Tuning a nanobody against an MPN domain-containing protein from Chloroflexota

The surface this nanobody covers is made mostly of two helices and the loops beside them, on an MPN domain-containing protein from Chloroflexota. It mixes hydrophobic side chains with arginines, a lysine and exposed backbone. Every structure and outcome here is a computed prediction, and nothing has been measured at the bench.

Target sequence: MQALEQEHLRVMLLDRRNRVMEIVDLYRGSVSSSQIRVGEIFREAVRKNASAIIVAHNHPSGDPTPSPDDVAVTRAILQAGKLLDVDVLDHLVIGQGCWVSLKERGLGFS

Starting nanobody: QVQLVESGGGSVQAGGSLRLSCAASGVTFSNINMGWFRQAPGKQREFVAAILAEGGDTYYADSVKGRFTITRDNAKNTMYLQMDSLKPEDTAVYYCNAVIVDPYSPGEQYWGQGTQVTVSS

The two are predicted to dock like this:
């Protein structure tokens, strides 16, 4: 029987000078990033008039390698950000002592 | 090809109402995020309202919250903006826009031609 792993997703809200306004902790307990509701990612950003966000989530395994689902959800986040006038600056996958930027890797952002 | 056709713009006195429509074609409507931006003369285009494809979540700029209501009708491939309690500062060209939900790209943003809304005091 496969055990469920807990995944955390955080959204950093940024002002016009890219300073962190707030960090919002959104999800716990999901085993797949494809189950993330994109609208929830933007709720506080729009409410608080953030100009940009950075999205980060961890892999409980400690391996920061982005999955195909991580790339798909990144595209959905970017698509919503264009409509909401909120810049999506990056999506970070957090591992143990390390991290990967999907923007630097050209995953989802291109 | 994706086309967005706006209608419903016009002139109205302050306190009045207008309903804008944006009909989308050339795309599966359930796969598009839709919204409205506006631009007054000499100002930058600004976000007004949006409605996401997934979940139907709605978002409003502070300046229109409580006065404007965005809805979508998937059967008619049309998004609506109900504008109530209009003020002279709402005068602008209103643009419908859409962003395709696409698992294989960051998505393209599409714009309508714009429709003029004029609110006189």
């Amino acid at each position: 029987m496969q055990a469920l792993e807990q995944e955390h997703l955080r959204v950093m809200l940024l002002d016009r000078r890219n300073r962190v306004m707030e960090i919002v902790d959104l999800y716990r307990g999901s085993v797949s990033s494809s189950q993330i509701r994109v609208g929830e990612i933007f709720r506080e950003a729009v409410r608080k008039n953030a100009s940009a966000i950075i999205v980060a989530h961890n892999h409980p395994s400690g391996d920061p390698t982005p999955s195909p689902d991580d790339v798909a959800v990144t595209r959905a986040i970017l698509q919503a950000g264009k409509l909401l006038d909120v810049d999506v600056l990056d999506h970070l996958v957090i591992g143990q002592g390390c991290w990967v930027s999907l923007k630097e890797r050209g995953l989802g952002f291109s | 090809q994706v086309q967005l056709v706006e209608s419903g713009g016009g002139s109205v006195q302050a306190g009045g109402s207008l309903r804008l429509s944006c009909a989308a074609s050339g795309v599966t409507f359930s796969n598009i995020n839709m919204g409205w931006f506006r631009q007054a003369p000499g100002k930058q285009r600004e976000f007004v309202a949006a409605i996401l494809a997934e979940g139907g979540d709605t978002y409003y700029a502070d300046s229109v919250k409580g006065r404007f209501t965005i809805t979508r009708d998937n059967a008619k491939n049309t998004m609506y903006l109900q504008m109530d309690s209009l003020k002279p500062e709402d005068t602008a060209v209103y643009y419908c826009n859409a962003v395709i939900v696409d698992p294989y790209s960051p998505g393209e943003q599409y714009w309508g031609q714009g429709t003029q809304v004029t609110v006189s005091s």

Numbering runs sequentially along each chain and follows no antibody scheme. At the start, the binder's CDR2 sits by target Arg37, Gly39, Phe42 and Val46, while CDR3 runs along target Arg75, Leu78, Gln79 and Lys82. Between them, binder Asn33 and framework residues Phe37 and Phe47 meet target Leu83 and Leu84. All edits are in the binder, and each variant is built on and compared with the parent, meaning the best design so far.

Ile100Tyr is predicted to bind about as well as the parent and is not kept. Both side chains at this CDR3 position only graze target Gln79, so the ring appears to have little to work with.

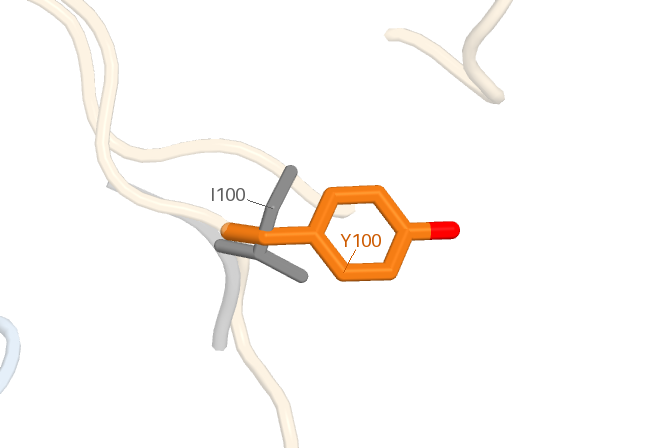
Ile100Tyr, with no target residue near enough to draw; close-ups show the old side chain in gray, the new one in orange and target residues in blue. The close-ups each come from a single predicted structure, whose polar contacts are dashed; a bond that most other predictions lack is treated as absent in the text.

Met34Phe + Tyr59Pro + Pro106Leu is predicted to bind far worse, with no reliable docking to inspect. In the parent, Tyr59 of CDR2 hydrogen bonds to the backbone of target Gly39 and lies against Phe42, Val46 and Leu84. Proline lacks that reach and fits poorly in a strand. However, Pro106 also loses its ring, which rested on target Leu78 and Ser110, and Met34 changes too, so the cause is open.

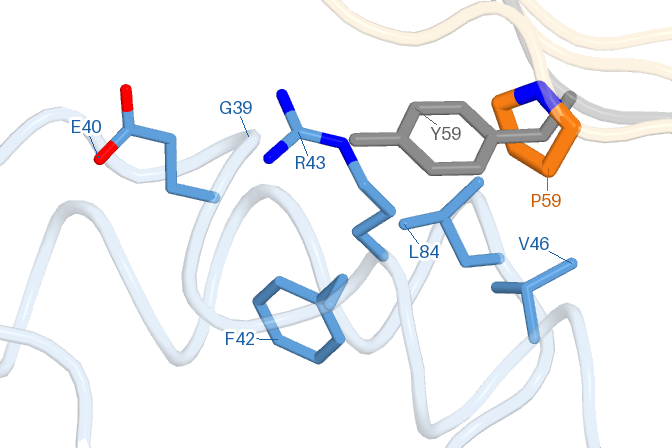
Tyr59Pro, overlaid on the parent's pose, near target Gly39, Phe42, Val46 and Leu84.

Ile100Glu + Tyr104Asp + Pro106Thr, all in CDR3, is a better predicted binder and becomes the parent. Thr106 keeps the backbone hydrogen bond to target Lys82 and adds another through its side chain, which proline cannot do. Glu100 and Asp104 only brush target Gln79 and Arg75, as their predecessors did, though negative charge may suit this basic stretch. The credit belongs to the three together.

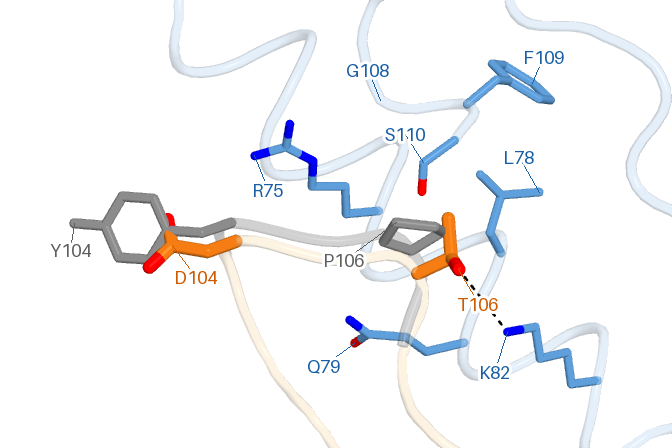
Pro106Thr and Tyr104Asp beside target Arg75, Leu78, Gln79 and Lys82.

With Asn33Ser + Leu52Asn + Tyr59Trp, the nanobody is predicted to bind much more weakly, and its placement becomes uncertain. Serine shortens the CDR1 side chain touching target Leu83, asparagine puts a polar group near target Val38, and tryptophan may be too bulky for the site Tyr59 fills. Any of these could be responsible.

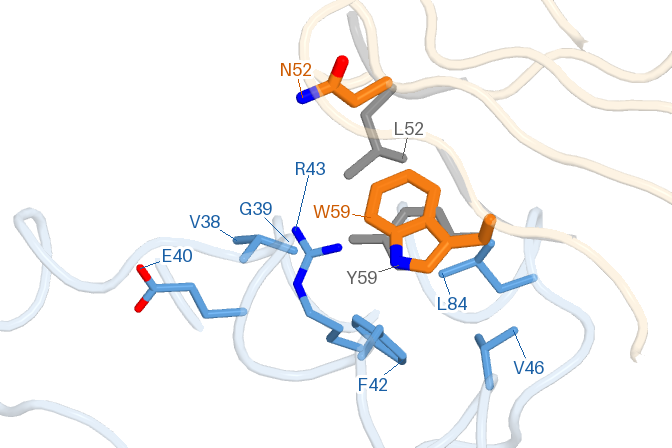
Tyr59Trp and Leu52Asn, overlaid on the parent's pose, near target Val38, Gly39, Phe42 and Leu84.

Leu52Glu alone is predicted to diminish binding sharply, leaving no dependable model of the complex. Leu52 in CDR2 makes only light contact with target Gly39, Ala80 and Leu83, but those surroundings are nonpolar. A carboxylate there would probably shed water without finding a partner.

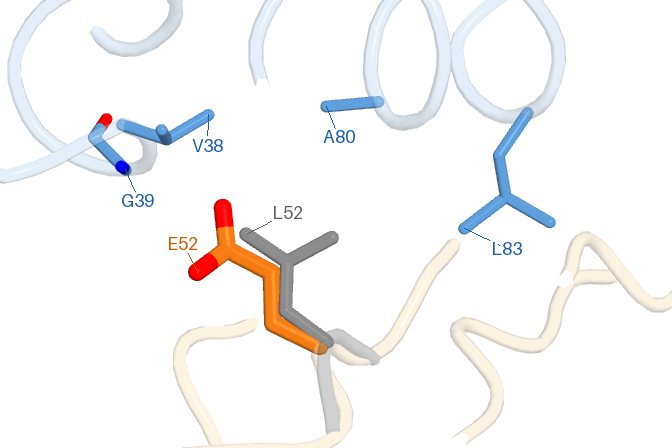
Leu52Glu, overlaid on the parent's pose, among target Val38, Gly39, Ala80 and Leu83.

Tyr59Asp is a far poorer predicted binder, again without a trustworthy pose. It swaps the ring covering target Phe42, Val46 and Leu84 for a short, charged group, which suggests that this patch needs a hydrophobic partner.

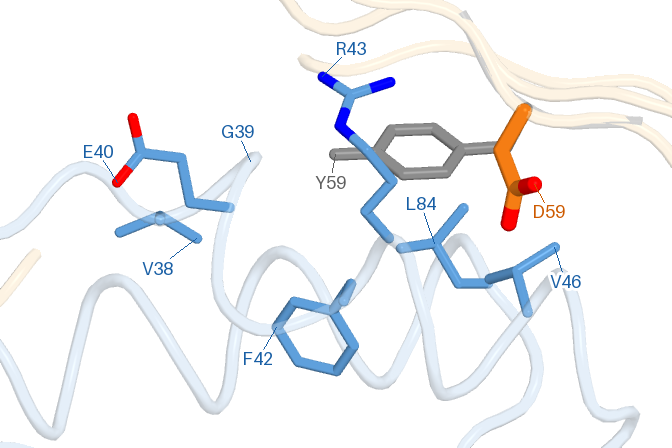
Tyr59Asp, overlaid on the parent's pose, facing target Gly39, Phe42, Val46 and Leu84.

Tyr59Phe + Asp102Arg + Ser105Leu leaves predicted binding about level, so the parent stays. Phe59 gives up the hydrogen bond to target Gly39 but covers the same patch, plus Arg43. Binder positions 102 and 105 bond to target Gln79 through their backbones, and those bonds survive the new side chains, while Thr106 loses its bonds to target Lys82. The tyrosine hydroxyl looks dispensable, although gains and losses could be cancelling.

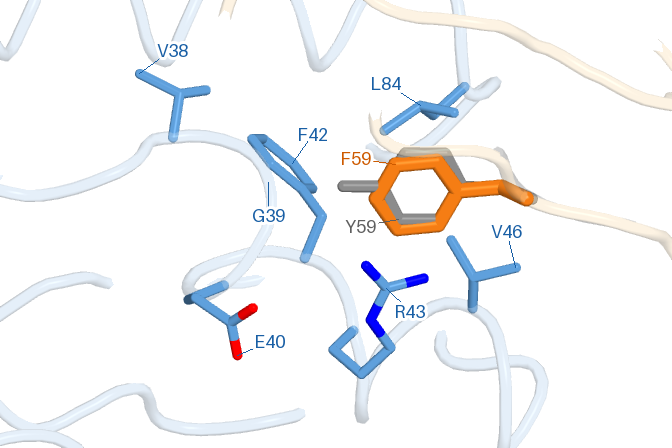
Tyr59Phe against target Gly39, Phe42, Arg43, Val46 and Leu84.

For Asn33Val, the prediction is much weaker binding and no well-defined pose. Asn33 rests against target Leu83, so a hydrophobic replacement might seem natural. Valine branches close to the backbone and lacks the amide, and either difference could disturb the fit, but the contacts do not settle it.

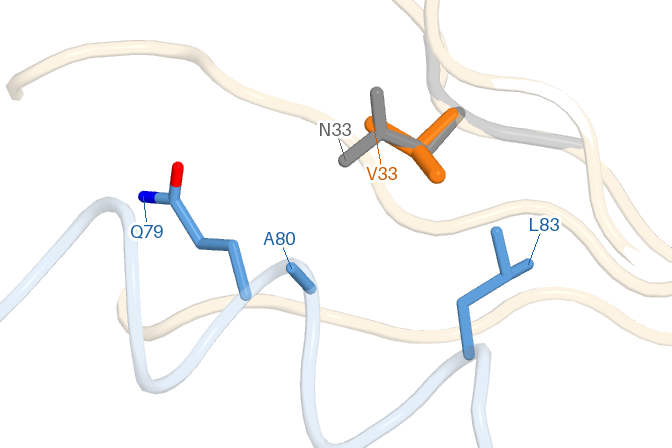
Asn33Val, overlaid on the parent's pose, beside target Gln79, Ala80 and Leu83.

Ser105Phe is predicted to bind far worse, and the complex cannot be modelled with confidence. Ser105 contributes a backbone hydrogen bond to target Gln79, which phenylalanine could in principle keep, as leucine did. The contacts offer no explanation for this loss.

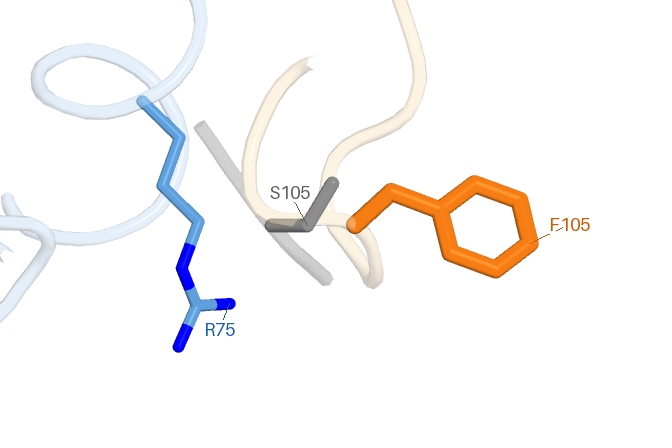
Ser105Phe with target Arg75.

Tyr59Leu is predicted to bind more tightly and is carried forward. Leu59 touches target Arg43 and Leu84 and drops the hydrogen bond to Gly39. Around it, binder Phe47 now reaches target Val46, Leu52 reaches Val38, and Gln109 leans on Lys82. Lost are binder Ala50's contact with target Leu83, Asp57's salt bridge with Arg43 and Pro103's backbone bond to Arg75. The smaller hydrophobic side chain may let its neighbors settle closer to the target.

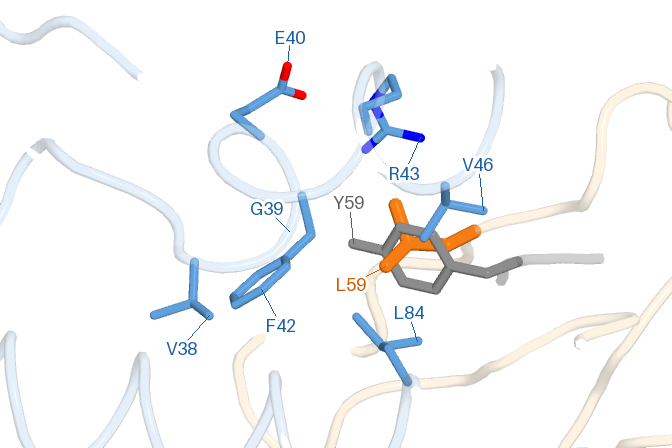
Tyr59Leu near target Gly39, Phe42, Arg43, Val46 and Leu84.

Asn33Asp + Thr58Tyr + Gly107Ser makes a much poorer predicted binder with no credible docking. Aspartate brings a charge next to target Leu83. Thr58 and Gly107 use their backbones to bond to target Arg43 and Lys82 respectively, and larger side chains might disturb that geometry. The effects cannot be separated.

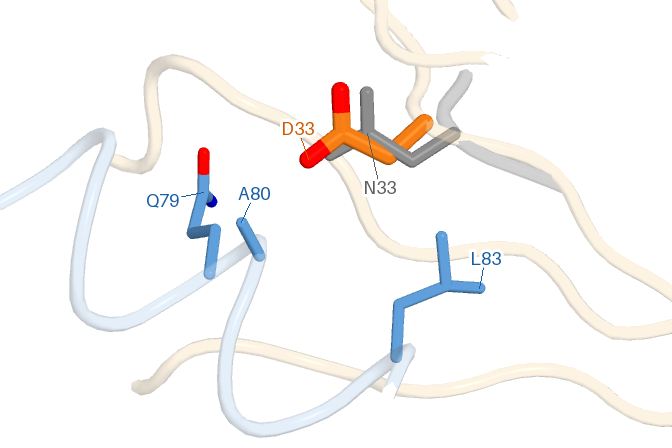
Asn33Asp beside target Gln79, Ala80 and Leu83.

Val99Asn is predicted to diminish binding greatly. Val99 in CDR3 nestles against target Gln79, Lys82 and Leu83, whereas asparagine finds no lasting contact. The nanobody shifts on the target, losing the backbone bonds from its residues 102 and 105 to Gln79 and from 104 to Arg75. This small hydrophobic side chain seems to anchor the whole loop.

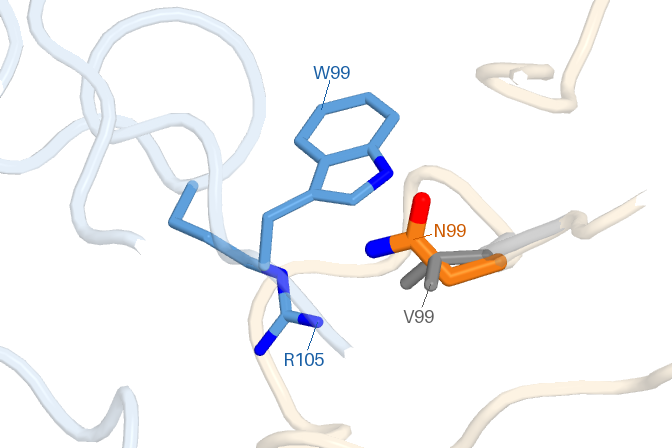
Val99Asn, with the parent overlaid on the variant's pose, near target Trp99 and Arg105.

Ser105Tyr is predicted to bind neither better nor worse and is set aside. The backbone bond to target Gln79 persists, and binder Asn97 gains a bond to the backbone of target Leu83. Meanwhile Asp104 loses its bond to target Arg75, and Thr106 loses its contact with Leu78 and a bond to Lys82. Since tyrosine is tolerated, bulk alone cannot explain the phenylalanine result.

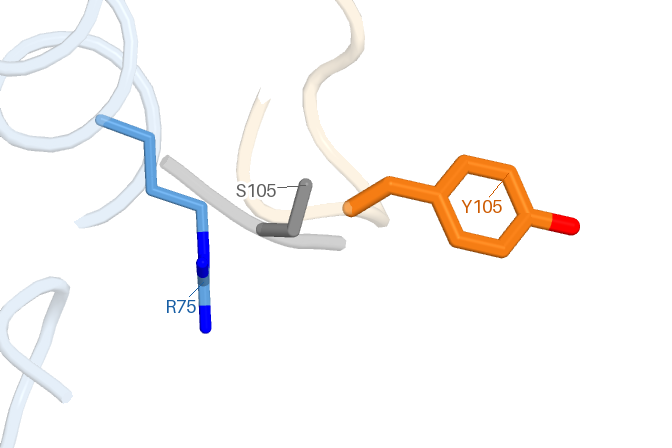
Ser105Tyr with target Arg75.

Gly55Tyr is predicted to boost binding, and it joins the parent. Gly55 in CDR2 hardly reaches target Arg37, but the tyrosine lies against it, and binder Glu54 gains a hydrogen bond to the backbone of target Val38. Aromatic rings pair well with arginine's flat, charged end and its long stem, which plausibly accounts for the gain.

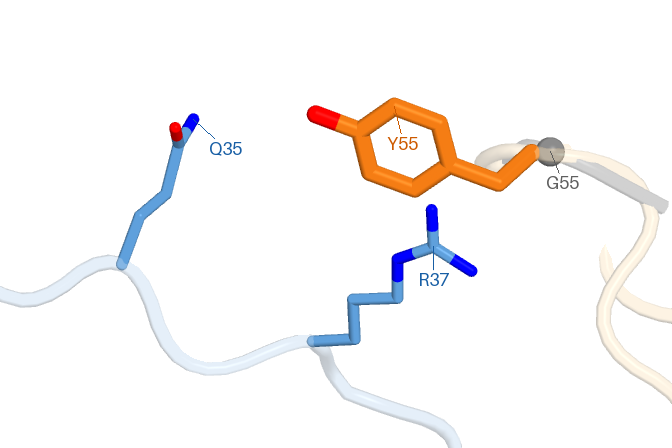
Gly55Tyr beside target Gln35 and Arg37.

Leu59Phe has about the same predicted binding as the parent, so leucine stays. The ring adds target Phe42 and Val46 to leucine's contacts with Gly39, Arg43 and Leu84, and binder Ala50 and Pro103 regain their contacts. In exchange, binder Phe37, Phe47 and Leu52 lose touch with target Leu84, Val46 and Val38 respectively, and Asp57 comes close to the like-charged target Glu40. The ring appears to gain roughly what its neighbors give up.

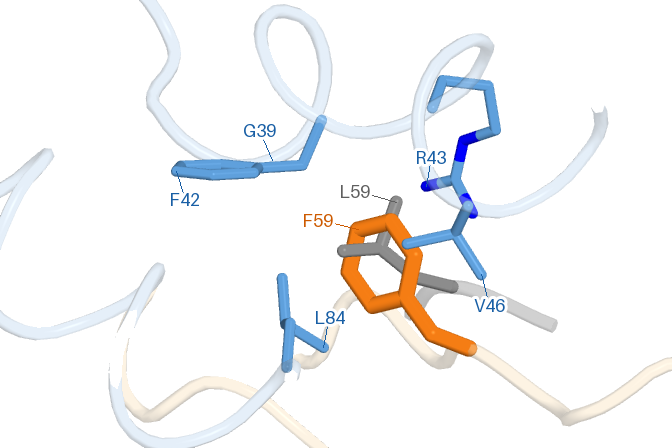
Leu59Phe against target Gly39, Phe42, Arg43, Val46 and Leu84.

Met34Tyr + Glu54Ile + Asn97Met is predicted to bind much more weakly, with no dependable pose. Isoleucine cannot make Glu54's side-chain bond to the backbone of target Val38. Met34 and Asn97 only skim target Leu83, but residue 34 typically points into the nanobody's core, where tyrosine may not fit. No single edit can be blamed.

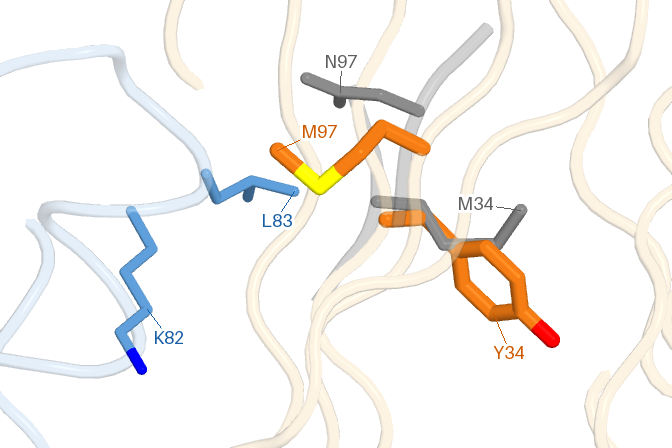
Asn97Met and Met34Tyr near target Lys82 and Leu83.

Asp104Thr leaves predicted binding essentially unchanged and is not adopted. Either residue just grazes target Arg75. Binder Pro103 regains its backbone bond to that arginine, and Leu59 loses contact with target Gly39. The negative charge at 104 seems to matter little in this parent.

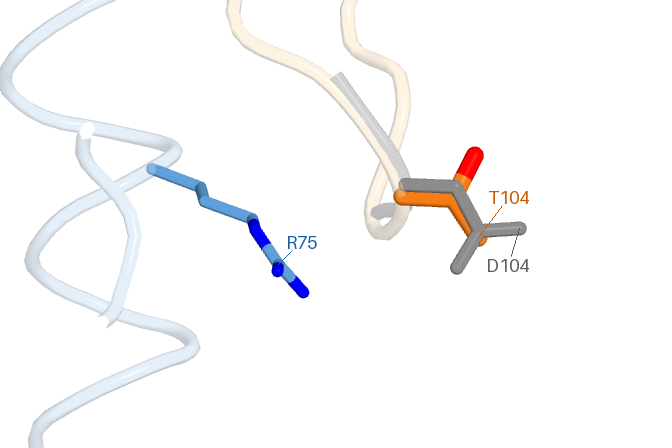
Asp104Thr beside target Arg75.

Leu59Tyr + Asp102Gln + Thr106His is predicted to bind far worse. Tyr59 restores its original contacts, but binder Phe37, Phe47 and Leu52 lose the same ones they did with phenylalanine. Gln102 keeps the backbone bond to target Gln79. His106 trades threonine's contact with target Leu78 and side-chain bond to Lys82 for a backbone bond to Lys82 and contact with Ser110. Undoing the leucine edit probably contributes, though the other edits may share the cost.

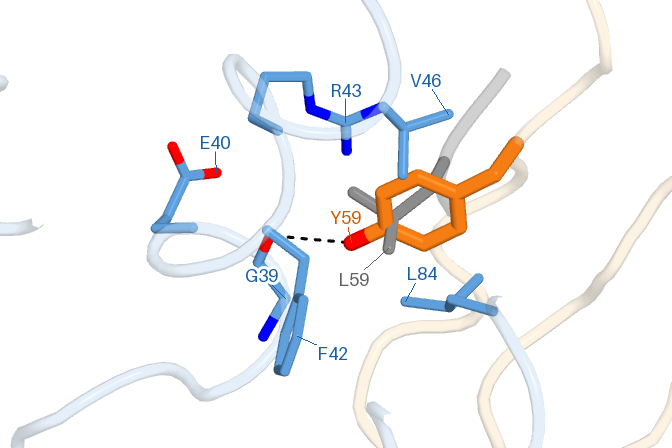
Leu59Tyr near target Gly39, Phe42, Arg43, Val46 and Leu84.

Asp104Gly is predicted to bind about equally well, and the parent is retained. Glycine makes no persistent target contact, while binder Pro103 again bonds to target Arg75 through its backbone. That the side chain can be removed altogether supports a minor role for it.

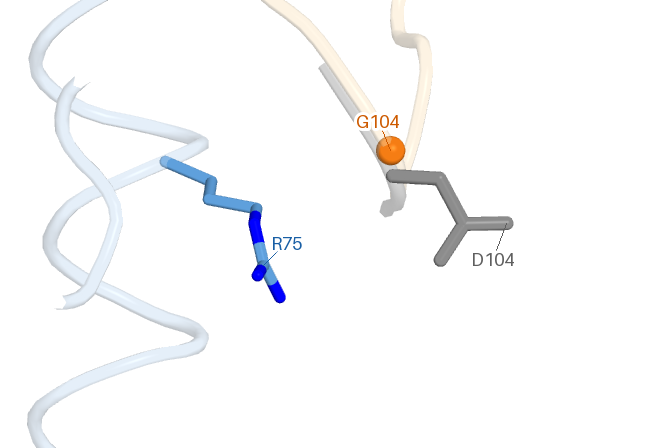
Asp104Gly beside target Arg75.

The best design overall carries Gly55Tyr + Tyr59Leu + Ile100Glu + Tyr104Asp + Pro106Thr. It is predicted to bind far better than the starting nanobody, and its interface is modelled with confidence.

Final nanobody: QVQLVESGGGSVQAGGSLRLSCAASGVTFSNINMGWFRQAPGKQREFVAAILAEYGDTLYADSVKGRFTITRDNAKNTMYLQMDSLKPEDTAVYYCNAVEVDPDSTGEQYWGQGTQVTVSS

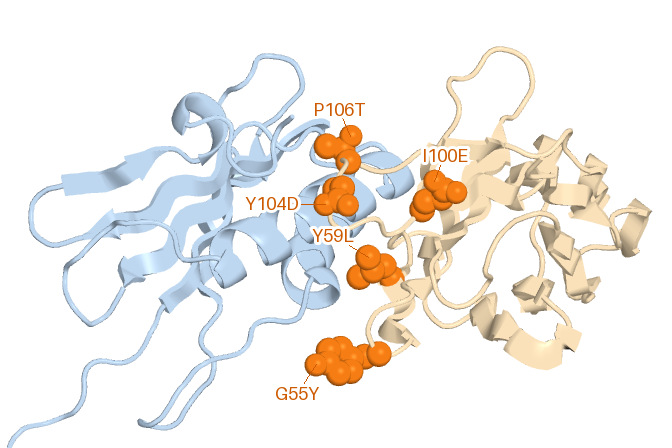
The final complex, with the target in pale blue, the binder in pale orange and the side chains that differ from the start as orange spheres.

The predictions favor a binder that covers the target's nonpolar center, around Val38, Val46, Leu83 and Leu84, with well-fitted hydrophobic side chains. That means valine at binder position 99, leucine at 52, and leucine or phenylalanine at 59, alongside the unedited framework residues Phe37 and Phe47. Asn33 is best left in place against target Leu83.

At the edges, the predictions favor tyrosine at binder position 55 against target Arg37, which also forms a salt bridge with binder Asp57. CDR3 holds target Gln79 and Lys82 largely through backbone hydrogen bonds from positions 102, 105 and 107. Threonine at 106 suits target Leu78 and Lys82, though it was never tested alone, and positions 100 and 104 look permissive. The edits to avoid, because each alone is predicted to weaken binding greatly, are a negative charge at 52 or 59, asparagine at 99, valine at 33 and, for reasons that remain unclear, phenylalanine at 105.